The target is zonular occludens toxin (Zot) from Eubacteriales.

Target sequence: MIKVVCGGKGIGKTKYLIADANNMLNDCLGEIVFINHDNSLMHSLKHQIRYVNTSDFPVKGINEIFAMICGIIAENYDVKAIYMDGLGRHVQNPEETAQFFEKIKELSEKYSVKFVFSMSGDISGIPDFVQKEFTC

Starting binder sequence: SLRAQLKAAEKETARIYKIVHAFRKRHKKGELSPEEKATYNQKLRELDAIKAIIVRLIALVEAEDAQ

The predicted pose of the binder on its target:
């Protein structure tokens, strides 16, 4: 399953992701990863969730984020869900968004990984196979 | 300032979190020595304590901003 939580800043997208990630631990025997650009959300997550701060690494664009996700899965095939807040920071245009989700679909299907992203701004590039959740 | 204290607490949380996760794979396999297990559990307690501090700091920052 691939889901994007959409809406304006500060409305509830981050809270949705945090709540969903924390609740995933109740039913998940594998690993859960949460990706963000800083450490501000770390206190809201249960300690069993692996937290990745992209600012700790020299990553900029969506292709580098995709490569990081591949590395996370390759290091631990027991990863069952990956959450990422603020995907829009890493895309330049709707074509990049579409290409990213096509590649995420391949990973999700091959490795049985749930993906949940948050994104504000232009969502026109998000493919129809992605489940969209609107918080505003 | 409260915001500086919050940022310092977030940085300390990240430091503790890295220590916890350095042990986590071996912990899941039951491979920690008694000394290593004591260290791991102490870091989990420290992590809980600093999370409580961050929650309080956020509330104080929000109260300051509302003035």
């Amino acid at each position: 399953m691939i889901k994007v939580v959409c809406g304006g800043k500060g409305i509830g997208k981050t809270k949705y992701l945090i709540a969903d990630a924390n609740n995933m631990l109740n039913d998940c025997l594998g690993e859960i990863v949460f990706i963000n650009h800083d450490n501000s959300l770390m206190h809201s997550l249960k300690h069993q969730i692996r937290y990745v701060n992209t600012s700790d690494f020299p990553v900029k664009g969506i292709n580098e984020i995709f490569a990081m996700i591949c590395g996370i899965i390759a290091e631990n095939y027991d990863v069952k869900a990956i959450y990422m807040d603020g995907l829009g920071r890493h895309v330049q245009n709707p074509e990049e968004t579409a290409q990213f989700f096509e590649k995420i679909k391949e990973l999700s299907e091959k490795y049985s990984v749930k993906f949940v992203f948050s994104m504000s701004g232009d969502i026109s590039g998000i493919p129809d196979f992605v489940q969209k959740e609107f918080t505003c | 300032s409260l915001r500086a204290q919050l940022k310092a607490a977030e940085k300390e949380t990240a430091r503790i979190y890295k220590i916890v996760h350095a042990f986590r794979k071996r912990h899941k396999k039951g491979e920690l020595s008694p000394e290593e297990k004591a260290t791991y559990n102490q870091k989990l307690r420290e992590l809980d304590a600093i999370k409580a501090i961050i929650v309080r700091l956020i509330a104080l920052v929000e109260a300051e901003d509302a003035q």

All structures and binding effects described here are predicted by computation; none is measured in a laboratory.

## Design 1: I58S

The mutation I58S, in the binder's second helix, is predicted to weaken binding. I58 only grazes target H43, and the serine keeps no lasting contact with the target, although binder V20 now meets target H47. Even a peripheral isoleucine may provide useful nonpolar cover, and serine is also less favorable in a helix. The starting sequence remains the incumbent, the best design so far.

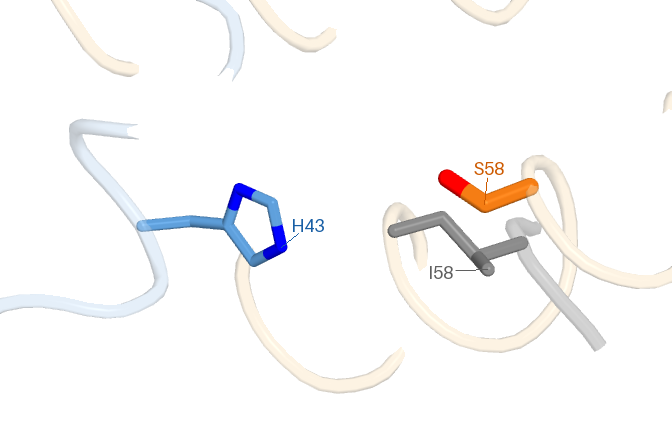
I58S beside target H43, with the old side chain in gray, the new one in orange and the target's residues in blue. In every panel, a dashed line is a polar contact in that particular model; the text goes by what most predictions agree on, which may be fewer bonds.

## Design 2: K51Q

Predicted affinity falls with K51Q, also in the second helix. In the incumbent, K51 lies against target H43 and forms a hydrogen bond to the backbone of target L45. The glutamine variant cannot be placed reliably on the target, so its contacts are unknown. Glutamine can donate hydrogen bonds, but it is shorter and uncharged and may fail to reach the same backbone. K51 stays.

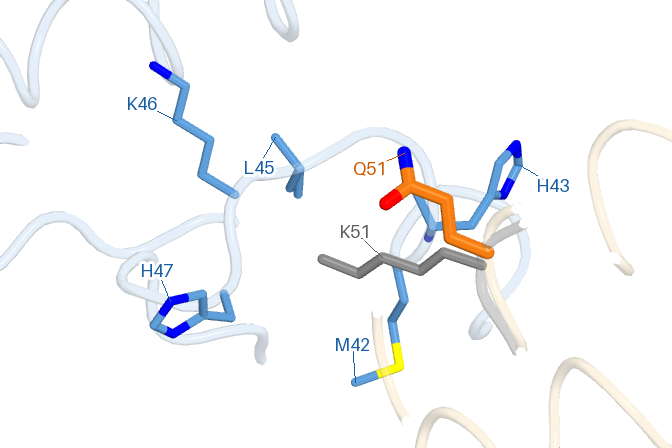
K51Q with target M42, H43, L45, K46 and H47.

## Design 3: E10I

E10I, in the first helix, leaves predicted affinity about where it was. The glutamate rests against target S40, whereas the isoleucine touches the adjacent loop residue, N39. Exchanging one loop contact for another seems to be an even trade, and the negative charge appears to contribute little. The incumbent keeps E10.

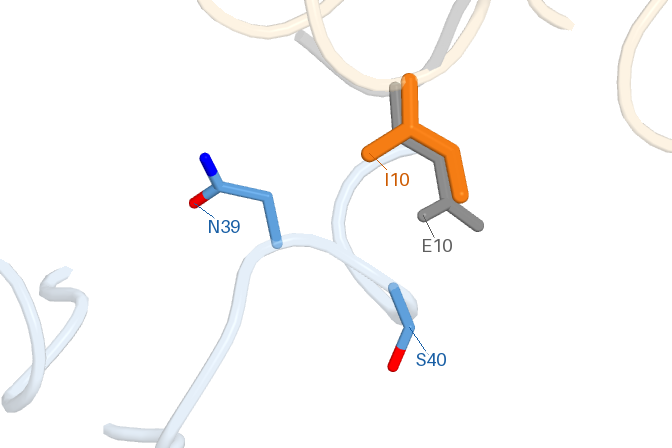
E10I next to target N39 and S40.

## Design 4: K18H

With K18H, the design is predicted to bind about as tightly as the incumbent. Neither lysine nor histidine at this first-helix position stays in contact with the target. Elsewhere, binder H21 gains a hydrogen bond to the backbone of target I49, and binder K25 gains a salt bridge with target E75. These additions bring no clear benefit, and the mutation is not carried forward.

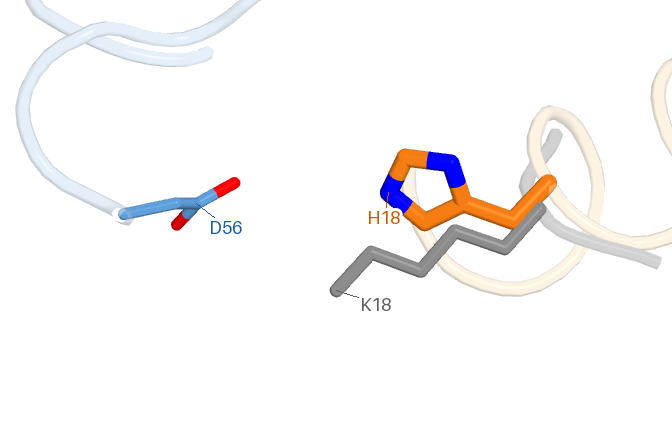
K18H shown with target D56.

## Design 5: Y17V

Y17V is expected to hurt binding severely. From the first helix, Y17 nestles against target M42, H47 and Y51 and hydrogen-bonds to the backbone of target I49. No dependable bound arrangement emerges for the valine variant. A short, branched side chain has neither the broad ring nor the hydroxyl, so it probably gives up both the packing and the polar anchor. The incumbent is unchanged.

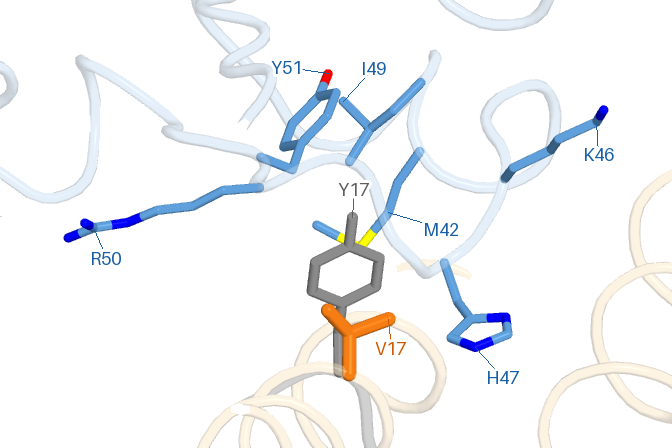
Y17V among target M42, K46, H47, I49, R50 and Y51.

## Design 6: R24H

Predicted affinity rises sharply with R24H, in the first helix. The arginine forms a salt bridge with target E31 and leans on target Q48; the histidine keeps only the Q48 contact. Binder K28 also loses its salt bridge with E31. Along the same helix, however, binder A14, Y17 and V20 gain contacts with target N39, K46 and H47, respectively.

One reading is that the more compact side chain lets the helix settle better against the target's loops, and that this fit is worth more than salt bridges, which often contribute little when exposed to water. The R24H design becomes the incumbent.

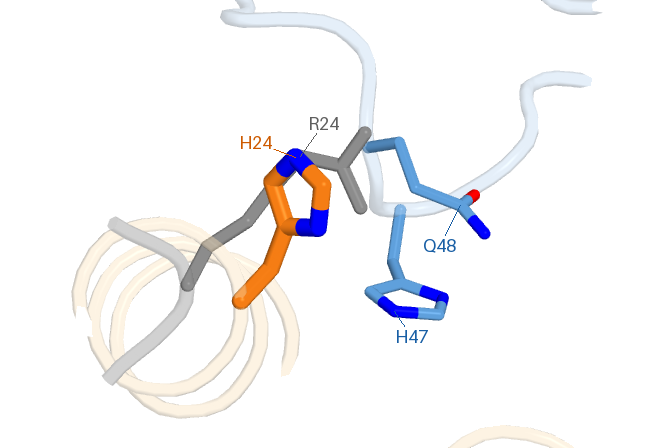
R24H with target H47 and Q48, the old binder superimposed on the new pose.

## Design 7: E10H

Adding E10H to the new incumbent makes no appreciable difference to predicted affinity. Histidine touches target S40 just as glutamate does, and binder T13 picks up a contact with target H43. With acidic, aliphatic and now aromatic side chains faring alike, position 10 appears tolerant. The mutation is set aside.

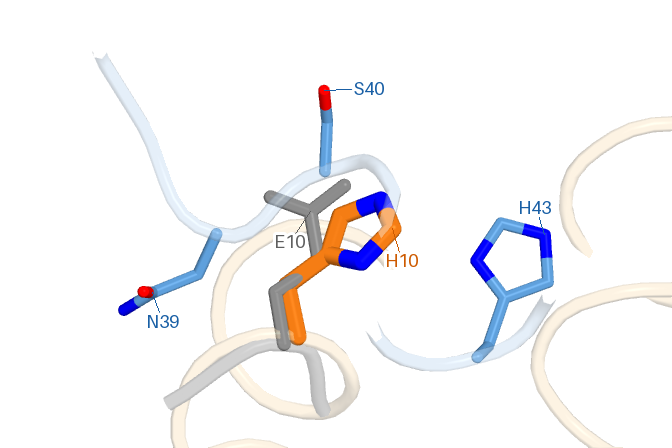
E10H near target N39, S40 and H43.

## Design 8: Y17L

The Y17L design is predicted to bind much more weakly. In the incumbent, Y17 contacts target M42, K46, H47, I49 and Y51, with hydrogen bonds to the backbones of K46 and I49. Leucine reaches only M42 and H47 and makes neither bond.

Binder E10 gains a contact with target N39, but binder A14, V20 and K51 lose their packing against target N39, H47 and H43, respectively. Hydrophobic character alone thus seems insufficient, and the tyrosine may help seat its neighbors. Y17 is retained.

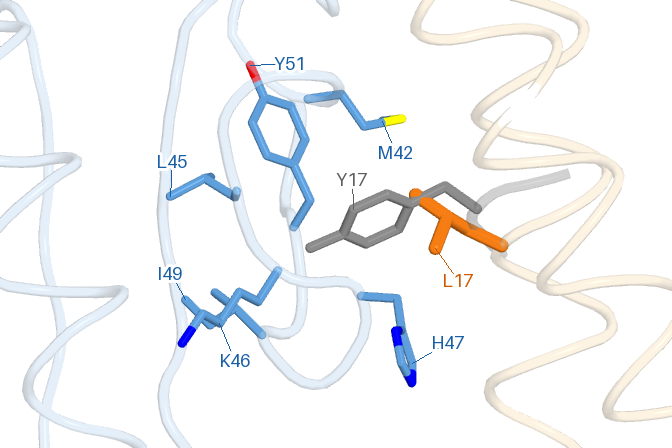
Y17L surrounded by target M42, L45, K46, H47, I49 and Y51.

## Design 9: Y40N

Y40N, in the second helix, decreases predicted affinity. The tyrosine hydrogen-bonds to target H47, while the asparagine has no persistent partner on the target. Although its amide can form hydrogen bonds, asparagine is probably too short to span the gap. The incumbent keeps Y40.

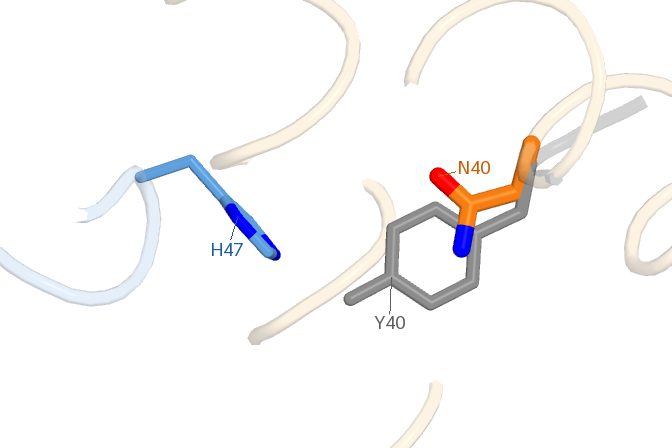
Y40N and target H47.

## Design 10: H21T

A large drop in predicted affinity follows H21T. This first-helix histidine hydrogen-bonds to the backbone of target H47 and sits against target Q48 and R50. Threonine makes only glancing contact with target H47 and I49, and binder Y17 loses its packing against target K46. The smaller residue apparently cannot supply the reach or the surface of the imidazole ring, so H21 stays.

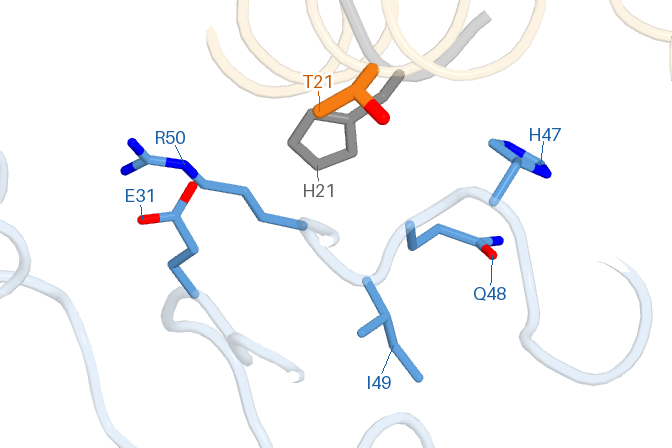
H21T with target E31, H47, Q48, I49 and R50.

## Design 11: Y17R

Y17R is predicted to weaken binding greatly. The tyrosine it replaces fits among target M42, K46, H47, I49 and Y51 and bonds to the loop backbone, whereas the arginine variant's placement is too uncertain to assign contacts. Arginine has length and hydrogen-bond donors, but a flexible, charged chain is probably a poor substitute for a rigid aromatic ring in this partly nonpolar site. The incumbent stands.

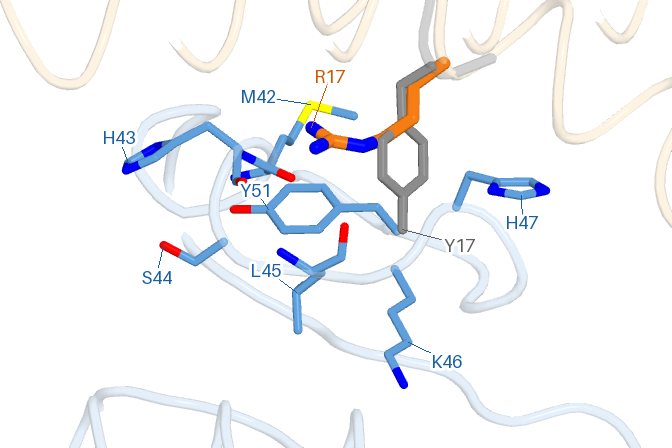
Y17R overlaid on the earlier design's pose, with target M42 through H47 and Y51.

## Design 12: K51L

Predicted affinity falls steeply with K51L. The lysine combines contact with target H43 and a hydrogen bond to the backbone of target L45; the leucine variant yields no trustworthy model of the complex. Leucine is nonpolar and its side chain cannot make that bond. Taken with K51Q, this suggests that the position needs both a long chain and a polar, perhaps charged, tip. K51 is kept.

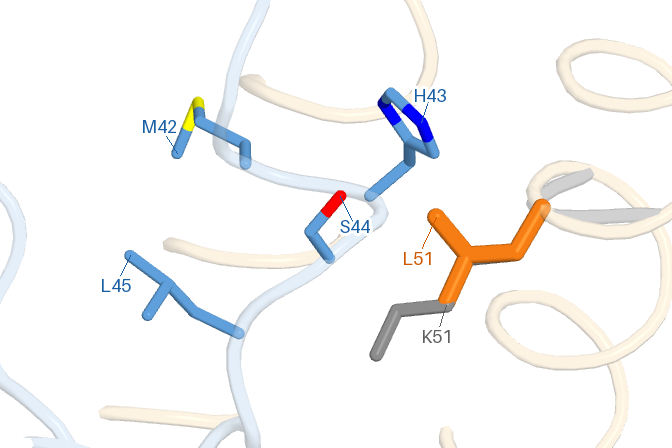
K51L overlaid on the earlier design's pose, with target M42, H43, S44 and L45.

## Design 13: I54V

I54V, in the second helix, is predicted to strengthen binding. Valine is one carbon smaller than isoleucine and preserves the contact with target H43, which binder T13 now touches as well. The trim may let H43 fit more comfortably between the two binder helices while keeping its nonpolar cover. The incumbent is now R24H/I54V.

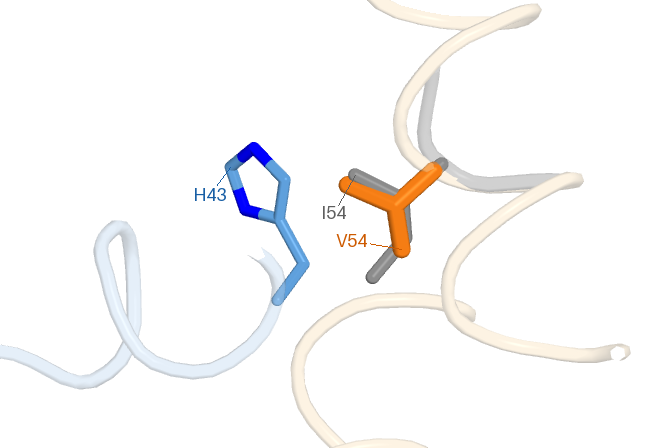
I54V beside target H43.

## Design 14: H21F

H21F is expected to hurt binding. In the incumbent, H21 touches target R50 and hydrogen-bonds to the backbone of target H47. Phenylalanine spreads over target Q48, I49 and R50 but cannot form that bond. Binder T13 also loses target H43, and binder Y17 loses target L45.

The penalty is milder than that of H21T on the previous incumbent, which suggests that a ring does part of the job and histidine's polar nitrogen adds to it. H21 remains.

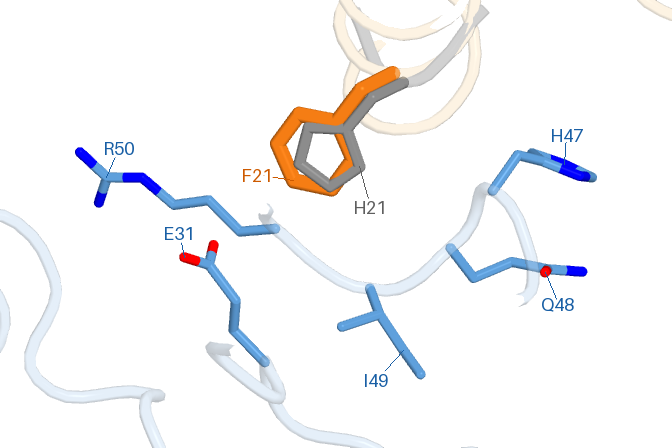
H21F alongside target E31, H47, Q48, I49 and R50.

## Design 15: A14M

With A14M, in the first helix, predicted affinity decreases markedly. Alanine sits against target N39 and M42. Methionine keeps both contacts and extends to target Y51, whose backbone also gains a hydrogen bond from binder Y17. However, Y17 loses its contact with target L45 and its bond to the backbone of target K46, and binder T13 parts from target H43. The added bulk plausibly pushes Y17, one helical turn away, out of its preferred position. A14 is retained.

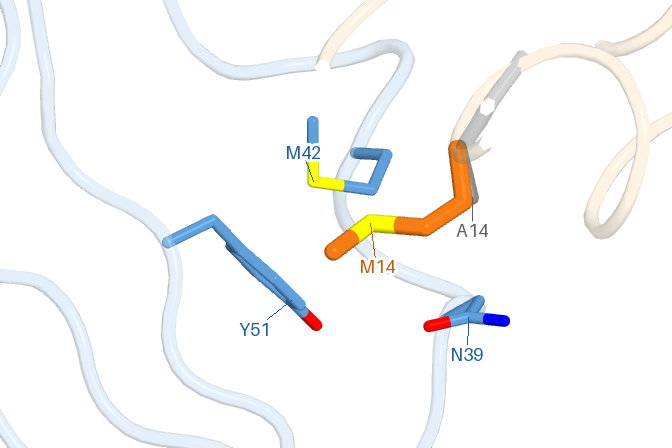
A14M with target N39, M42 and Y51.

## Design 16: K25Y

The K25Y design is predicted to bind far more weakly. This first-helix lysine only brushes target E31, and the tyrosine makes similarly faint contact with target E31 and N76. The contacts do not explain so large an effect, though losing a positive charge near acidic target residues could contribute. The mutation is dropped.

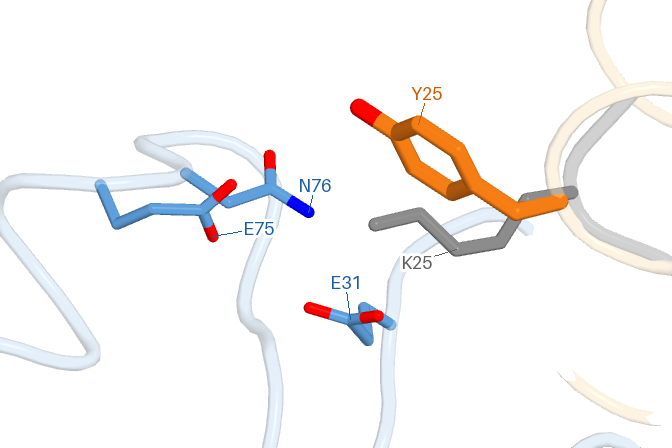
K25Y near target E31, E75 and N76.

## Design 17: V20A

V20A, in the first helix, is expected to help binding. Alanine still touches target H47, as valine does, and binder Y40 and L47 now press against that histidine from the second helix. Removing valine's branches may give H47 room to sit deeper between the helices, and alanine's preference for helical structure could also play a part. R24H/I54V/V20A becomes the incumbent.

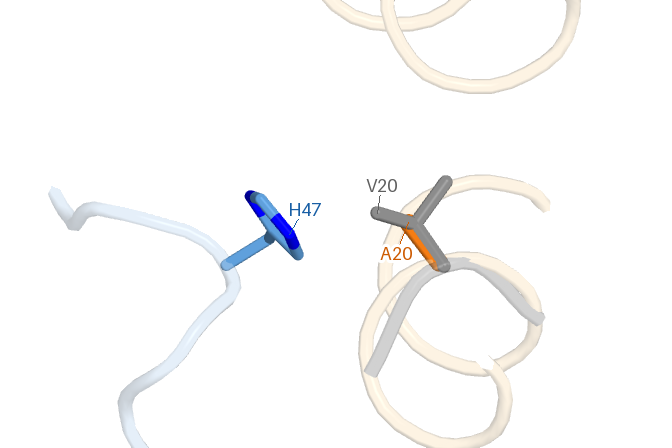
V20A next to target H47.

## Design 18: L47Y

L47Y, in the second helix, lowers predicted affinity substantially. Binder L47 rests against target H47; the tyrosine keeps that contact and adds hydrogen bonds to the backbones of target M42 and L45. At the same time, binder K51 loses its own bond to L45, and binder I58 loses contact with target H43. The larger residue seems to compete with K51 for the same backbone, displacing a more valuable interaction. The incumbent keeps L47.

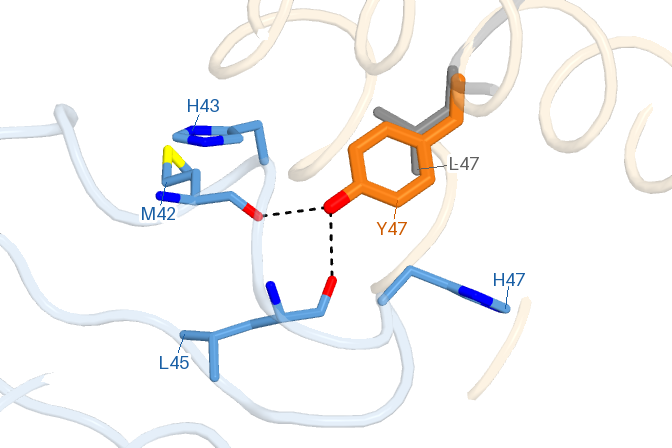
L47Y among target M42, H43, L45 and H47.

## The final design

The best design overall is V20A/R24H/I54V. It is predicted to bind much more tightly than the starting sequence, and its interface is modelled with confidence.

Final binder sequence: SLRAQLKAAEKETARIYKIAHAFHKRHKKGELSPEEKATYNQKLRELDAIKAIVVRLIALVEAEDAQ

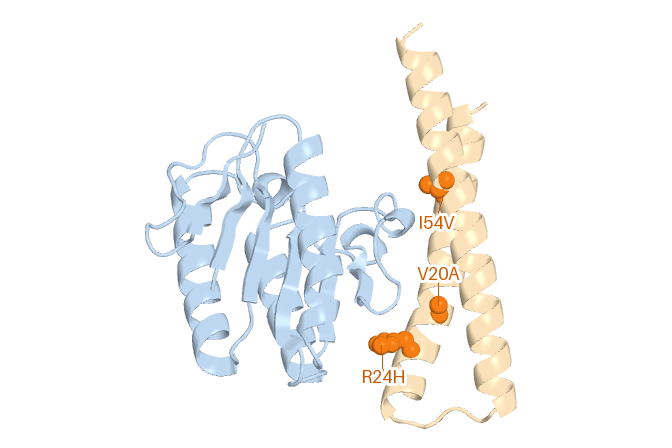
The whole final complex, with the target in pale blue, the binder in pale orange and the side chains changed by V20A/R24H/I54V as orange spheres.

## What this target wants from a binder

The predictions favor a binder whose helices fit closely around target M42, H43 and H47 and hydrogen-bond to the backbone of the target loop from L45 to I49. Binder Y17 is central, with an aromatic ring for packing and a hydroxyl for backbone bonding. Position 21 does best with histidine's polar ring, and position 51 with lysine's long chain and charged tip. Binder Y40 supplies the reach to bond with target H47.

Around these anchors, compact side chains are favored: alanine at binder positions 14 and 20, histidine in place of arginine at 24, and valine at 54. Binder L44 and L47 give nonpolar cover to target H47, as I58 does to target H43. Binder K25 is worth keeping although its role is unclear, while positions 10 and 18 tolerate the substitutions tried.

The predictions argue against replacing the anchors, putting a small polar residue at 58, or adding bulk at 14 or 47. Salt bridges from binder positions 24 and 28 to target E31 appear dispensable, and a new contact is unlikely to pay if it costs a backbone hydrogen bond made by binder Y17, H21 or K51.